# Mutating a minibinder against a bacterial YceI-like protein

The target is a bacterial lipid/polyisoprenoid-binding YceI-like domain-containing protein.

Target sequence: MNVRLLLAALCCAGASPLAAAADWRMDAAASKLEFVASFERAPAPGVFREFQAQVRLDPADLAASRIEVDIAVTSADMGHADVNRAIRGPEWFDFARFPQAAFRSAELRPVPMTAADGGASRYLARGTLDLKGVQQAVEVPFTWRETADAATMEGELTLQRGSFGIGLGEWAATRVIGPEVRVKFKLRLNKAS

Starting binder: SNMSAAEQLADIRDEYDNDPDYTVDDALDAIEDLKDEKGLSDDTYEALVYFLKRLVDRQRKRR

All structures and binding effects here are computed, not measured.

## Variant 1

Binder helix 3 takes alanine 47 to leucine, tyrosine 50 to phenylalanine and phenylalanine 51 to leucine. The old residues all touch target Val83; Tyr50 also meets target His80, and Phe51 target Phe39 and Ala44.

These mutations are predicted to make the binder far more potent than the start, so this becomes the reference, the design that later mutations build on. Leu47 extends its contacts to target Ala86, Trp92 and Trp171, Phe50 adds target Asp82, and Leu51 lies against target Phe39 and Trp171. Fuller hydrophobic packing probably helps, though no single mutation can be credited.

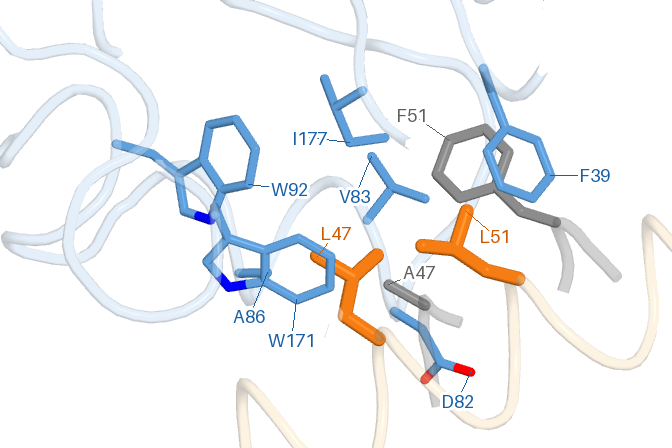
Alanine 47 to leucine and phenylalanine 51 to leucine near target Phe39, Val83, Trp92 and Trp171, with old side chains gray, new ones orange and target residues blue. The close-ups each come from a single predicted structure, whose polar contacts are dashed; some don't hold up in repeat predictions, and the text doesn't count them.

## Variant 2

The mutations are leucine 40 to valine, in a loop touching target Glu170, and arginine 58 to leucine, where helix 3 grazes target Phe39, Glu40 and Ala42.

Modelled association is disfavored relative to the reference, which stays. Val40 keeps its contact, Leu58 only brushes target Ala42, and binder Arg54 loses a hydrogen bond to target His80. The interface edge may loosen.

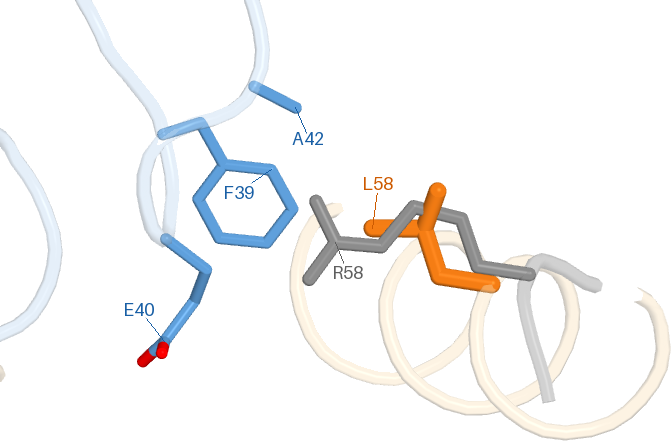
Arginine 58 to leucine beside target Phe39, Glu40 and Ala42.

## Variant 3

Alanine 6 to proline comes with glutamate 46 to aspartate. Binder Ala6 touches target Trp171 and Val176 and shares a backbone hydrogen bond with target Glu170. Binder Glu46 pairs with target Arg85, near target Asp82.

The predicted change in binding is an increase, and both mutations are kept. Pro6 rests against target Glu170, Trp171 and Val176 without that hydrogen bond, while Asp46 keeps the old contacts. Proline suits a helix's first turn and may stiffen it here.

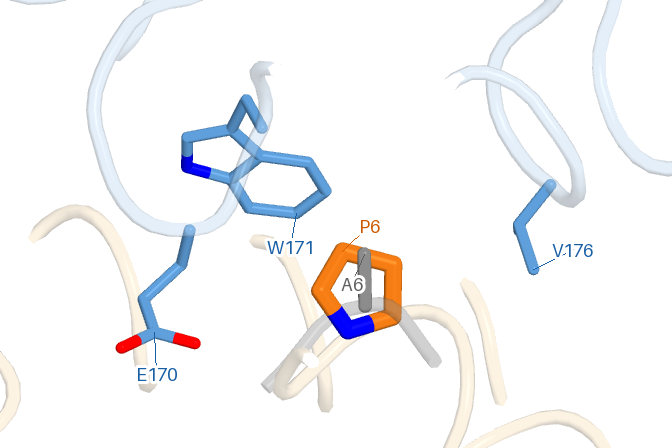
Alanine 6 to proline beside target Glu170, Trp171 and Val176.

## Variant 4

Arginine 13 to asparagine changes a helix 1 residue that forms a salt bridge with target Glu40.

The mutation is expected to make the binder more potent, and it joins the reference. Asn13 has no lasting target contact, so contacts don't explain the gain. Exposed salt bridges can cost as much in desolvation and lost mobility as they return.

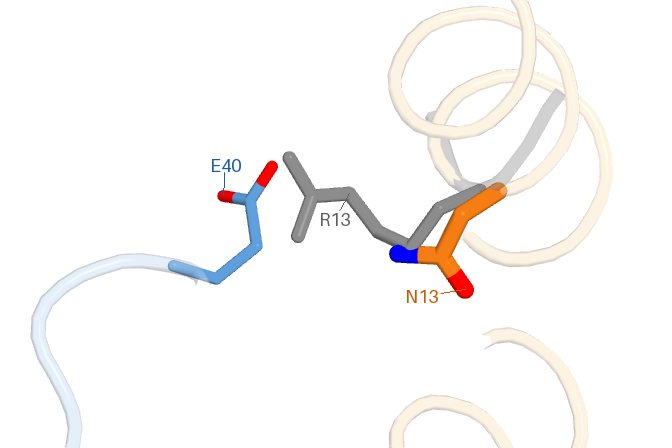
Arginine 13 to asparagine near target Glu40.

## Variant 5

Helix 3 takes aspartate 43 to glutamate and phenylalanine 50 to leucine. Asp43 pairs with target Arg85, and Phe50 covers target His80 and Val83.

Computed association is strongly disfavored, so neither is kept. Glu43 touches target Arg85 and Ala86 without a salt bridge, and Leu50 reaches only target His80. Either loss could be responsible.

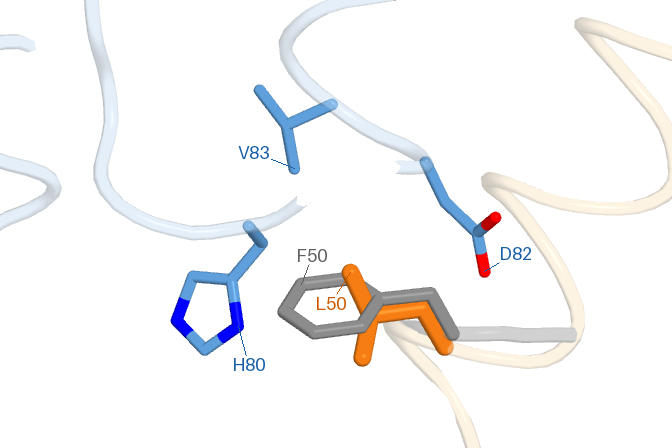
Phenylalanine 50 to leucine near target His80, Asp82 and Val83.

## Variant 6

Helix 1 takes aspartate 11 to glutamate, asparagine 13 to arginine and asparagine 18 to aspartate. Only Asp11 has a steady partner, target Arg175.

The predicted change in binding is essentially none, and the reference stands. Glu11 gives up its salt bridge while Arg13 regains the one to target Glu40. Since removing Arg13 helps in variant 4, a simple trade of bridges is a doubtful explanation.

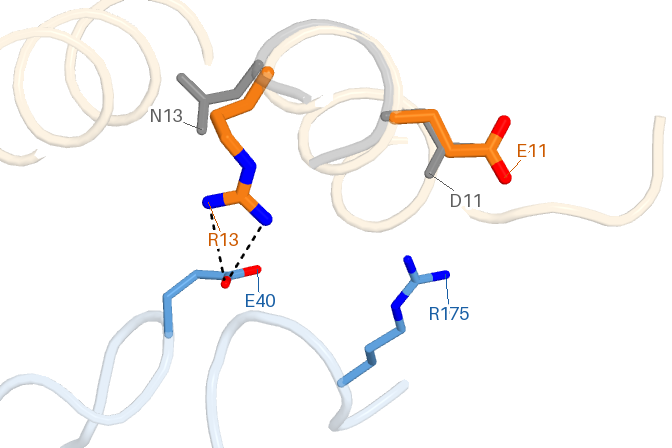
Aspartate 11 to glutamate and asparagine 13 to arginine near target Glu40 and Arg175.

## Variant 7

This combines aspartate 11 to arginine, threonine 44 to tryptophan and phenylalanine 50 to valine. Asp11 pairs with target Arg175, Thr44 hydrogen-bonds to target Glu91 and touches target Trp171, and Phe50 meets target His80 and Val83.

The set is predicted to leave the binder far less potent and is dropped. No reliable bound arrangement emerges, so charge repulsion at 11, crowding at 44 and lost packing at 50 are only guesses.

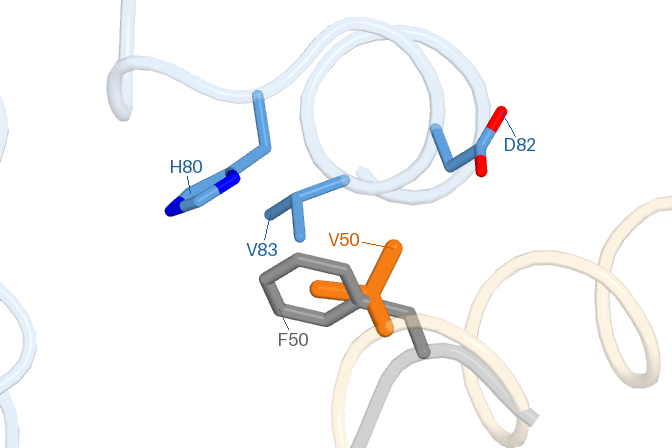
Phenylalanine 50 to valine with target His80, Asp82 and Val83.

## Variant 8

Asparagine 18 to aspartate now comes alone, at a helix 1 position without a steady target contact.

Modelled association is strongly disfavored, and the reference stays. The binder cannot be placed with confidence. Contacts don't explain this, and variant 6 tolerates the same mutation, so the penalty may depend on context.

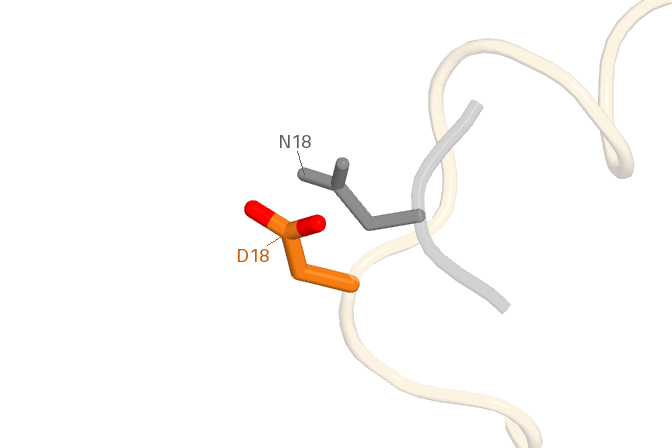
Asparagine 18 to aspartate, laid onto the reference pose, with no target residue close enough to draw.

## Variant 9

Aspartate 46 to glutamate restores the starting residue. Binder Asp46 pairs with target Arg85, close to the like charge of target Asp82.

Predicted binding shows no real change, so Asp46 stays. Glu46 has the same neighbors; binder Thr44 gains a hydrogen bond to target Trp171, and binder Asp43 loses its salt bridge. Either acid seems adequate, which points to Pro6 as the useful mutation in variant 3.

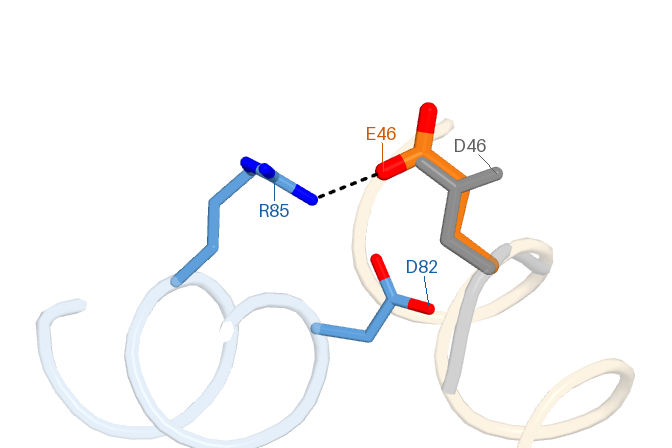
Aspartate 46 to glutamate near target Asp82 and Arg85.

## Variant 10

Alanine 5 to tyrosine accompanies arginine 54 to glycine. Ala5 meets target Glu170 through packing and a backbone hydrogen bond, while Arg54 skims target Phe39, Pro43 and His80.

The pair is expected to make the binder much less potent and is discarded. Tyr5 adds packing and a hydrogen bond with target Trp171, but Gly54 holds no contact, and binder Lys38 and Leu40 stop packing against target Glu170. Glycine may destabilize helix 3, or tyrosine may displace its neighbors.

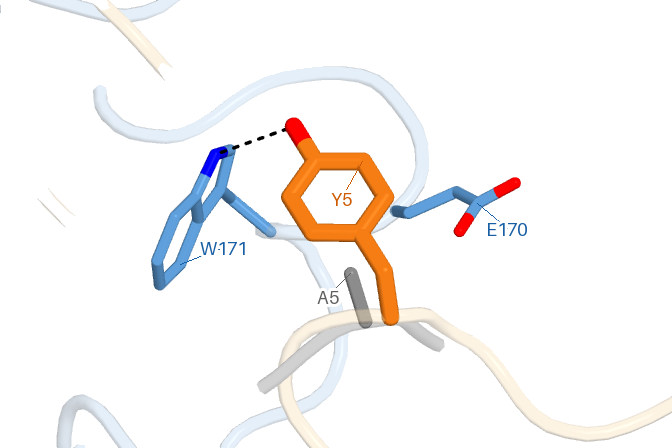
Alanine 5 to tyrosine beside target Glu170 and Trp171.

## Variant 11

The mutations are alanine 10 to aspartate and threonine 44 to leucine. Ala10 lightly touches target Glu40, Arg175 and Val176; Thr44 hydrogen-bonds to target Glu91 beside target Trp171.

Computed association is heavily disfavored, and neither is retained. There is no trustworthy pose to inspect. Asp10 might repel target Glu40, and Leu44 lacks threonine's hydrogen-bonding hydroxyl.

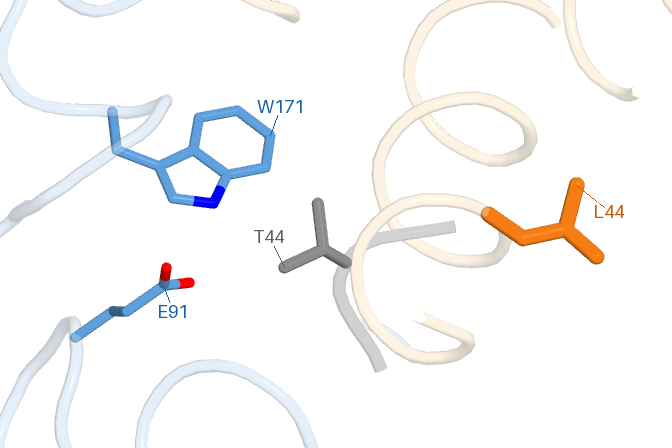
Threonine 44 to leucine, laid onto the reference pose, near target Glu91 and Trp171.

## Variant 12

Helix 3 takes aspartate 46 to glutamate, leucine 47 to alanine and arginine 54 to tyrosine. Asp46 pairs with target Arg85, Leu47 nestles among target Val83, Ala86, Trp92 and Trp171, and Arg54 makes only glancing contacts.

The predicted change is a decrease in binding, so the reference holds. Glu46 keeps the bridge, Tyr54 meets target Phe39, and Ala47 retains only target Trp171. Lost packing at 47 is the likeliest cause, though Tyr54 may contribute.

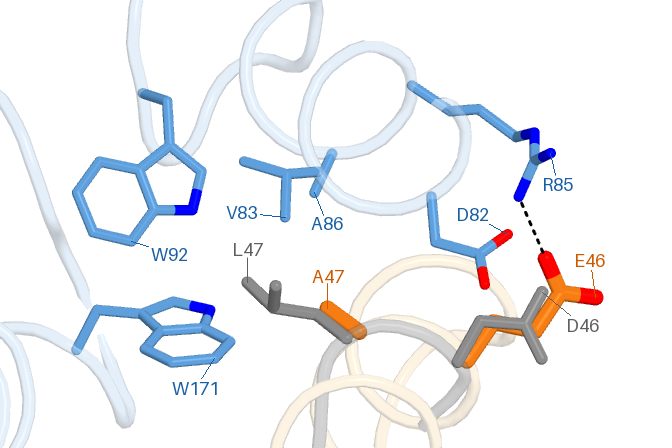
Leucine 47 to alanine and aspartate 46 to glutamate near target Val83, Arg85, Trp92 and Trp171.

## Variant 13

Asparagine 18 to aspartate joins phenylalanine 50 to aspartate. Asn18 has no regular target partner, while Phe50 lies on target His80 and Val83.

These mutations are predicted to render the binder far less potent, and both are dropped. The binder docks differently, with Asp50 near target Asp82 and Asp18 still unengaged. Repulsion and lost aromatic packing are plausible, but Asp18 alone is already damaging in variant 8.

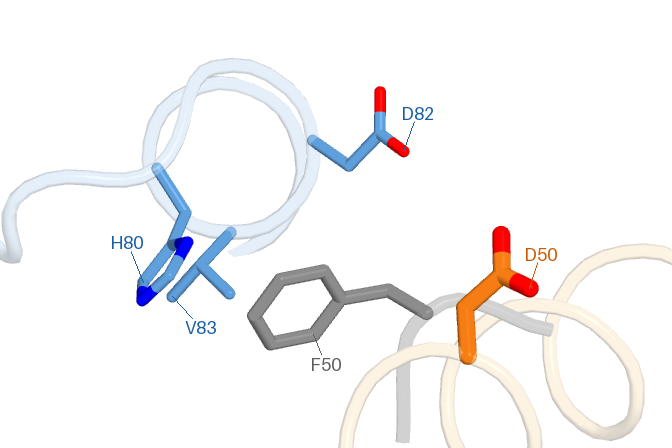
Phenylalanine 50 to aspartate with target His80, Asp82 and Val83.

## Variant 14

Helix 1 takes alanine 10 to valine and glutamate 15 to arginine. Ala10 just reaches target Glu40, Arg175 and Val176; Glu15 has no persistent target contact.

Modelled association is favored over the reference, and both carry forward. Val10 sits against target Glu40 and Val176, although binder Asp11 loses its salt bridge. Valine probably fills a small gap. Arg15 makes no steady contact but could act indirectly.

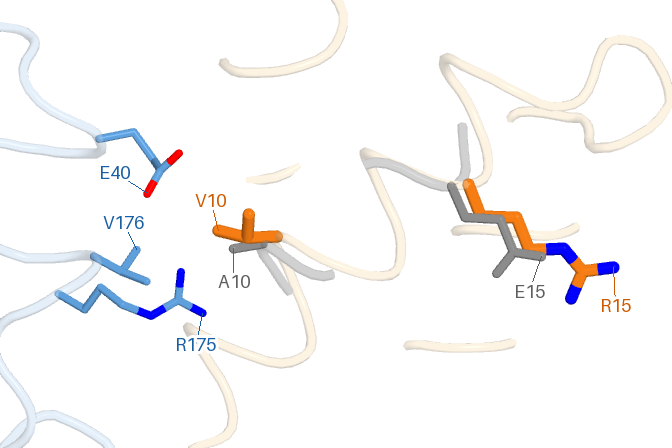
Alanine 10 to valine and glutamate 15 to arginine with target Glu40, Arg175 and Val176.

## Variant 15

This combines methionine 3 to tryptophan, glutamate 7 to arginine and leucine 55 to phenylalanine. Met3, in the opening loop, grazes target Arg175, Glu7 forms a salt bridge with it, and Leu55 contacts target Phe39 and Glu40.

The predicted change in binding is a large decrease, and none is kept. Trp3 meets target Glu170, Arg7 loses the bridge, and Phe55 merely brushes target Glu40. Binder Val10 also loses its packing, suggesting that charge reversal or added bulk shifts helix 1.

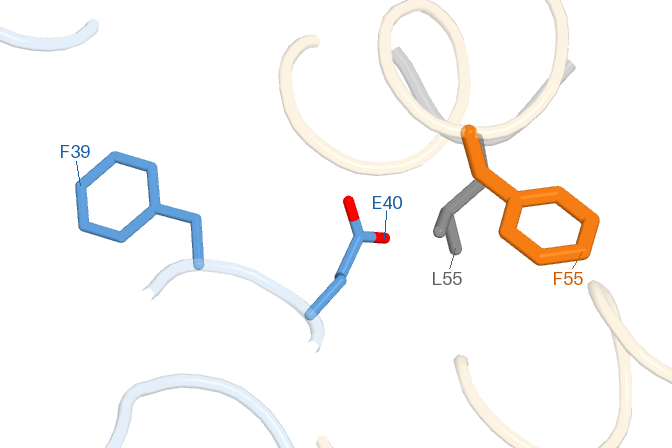
Leucine 55 to phenylalanine near target Phe39 and Glu40.

## What the target wants from a binder

Variant 14 is the overall best, predicted to bind far better than the start, with a confidently modelled interface.

Final binder: SNMSAPEQLVDINDRYDNDPDYTVDDALDAIEDLKDEKGLSDDTYDLLVFLLKRLVDRQRKRR

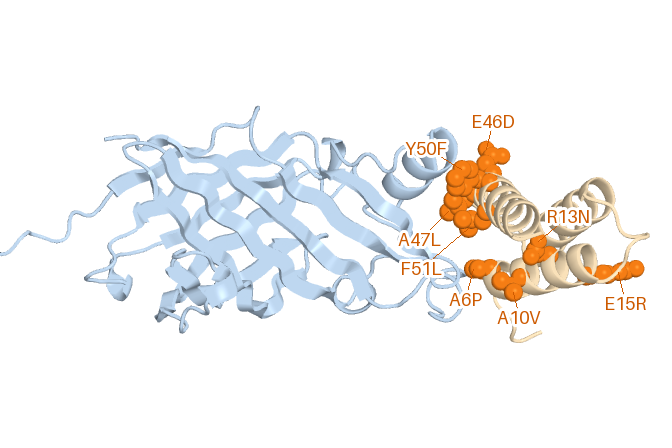
The final complex, with the target pale blue, the binder pale orange and side chains that differ from the start as orange spheres.

The predictions favor a hydrophobic face on binder helix 3: Leu47, Leu48, Leu51 and Leu55 across target Phe39, Val83, Trp92 and Trp171, with an aromatic ring at binder position 50. Beside it, they favor small, polar Thr44 for target Glu91, and Asp43 plus either acid at 46 for target Arg85.

On binder helix 1, they favor compact Pro6 and Val10 against target Val176, Ala5 against target Glu170, Glu7 facing target Arg175, and asparagine at 13.

They disfavor shrinking binder positions 47 or 50, bulky hydrophobic residues at 44, aspartate at 10 and glycine at 54, although all of these come from combined mutations. Aspartate at 18 is also a predicted risk, despite having no steady target contact.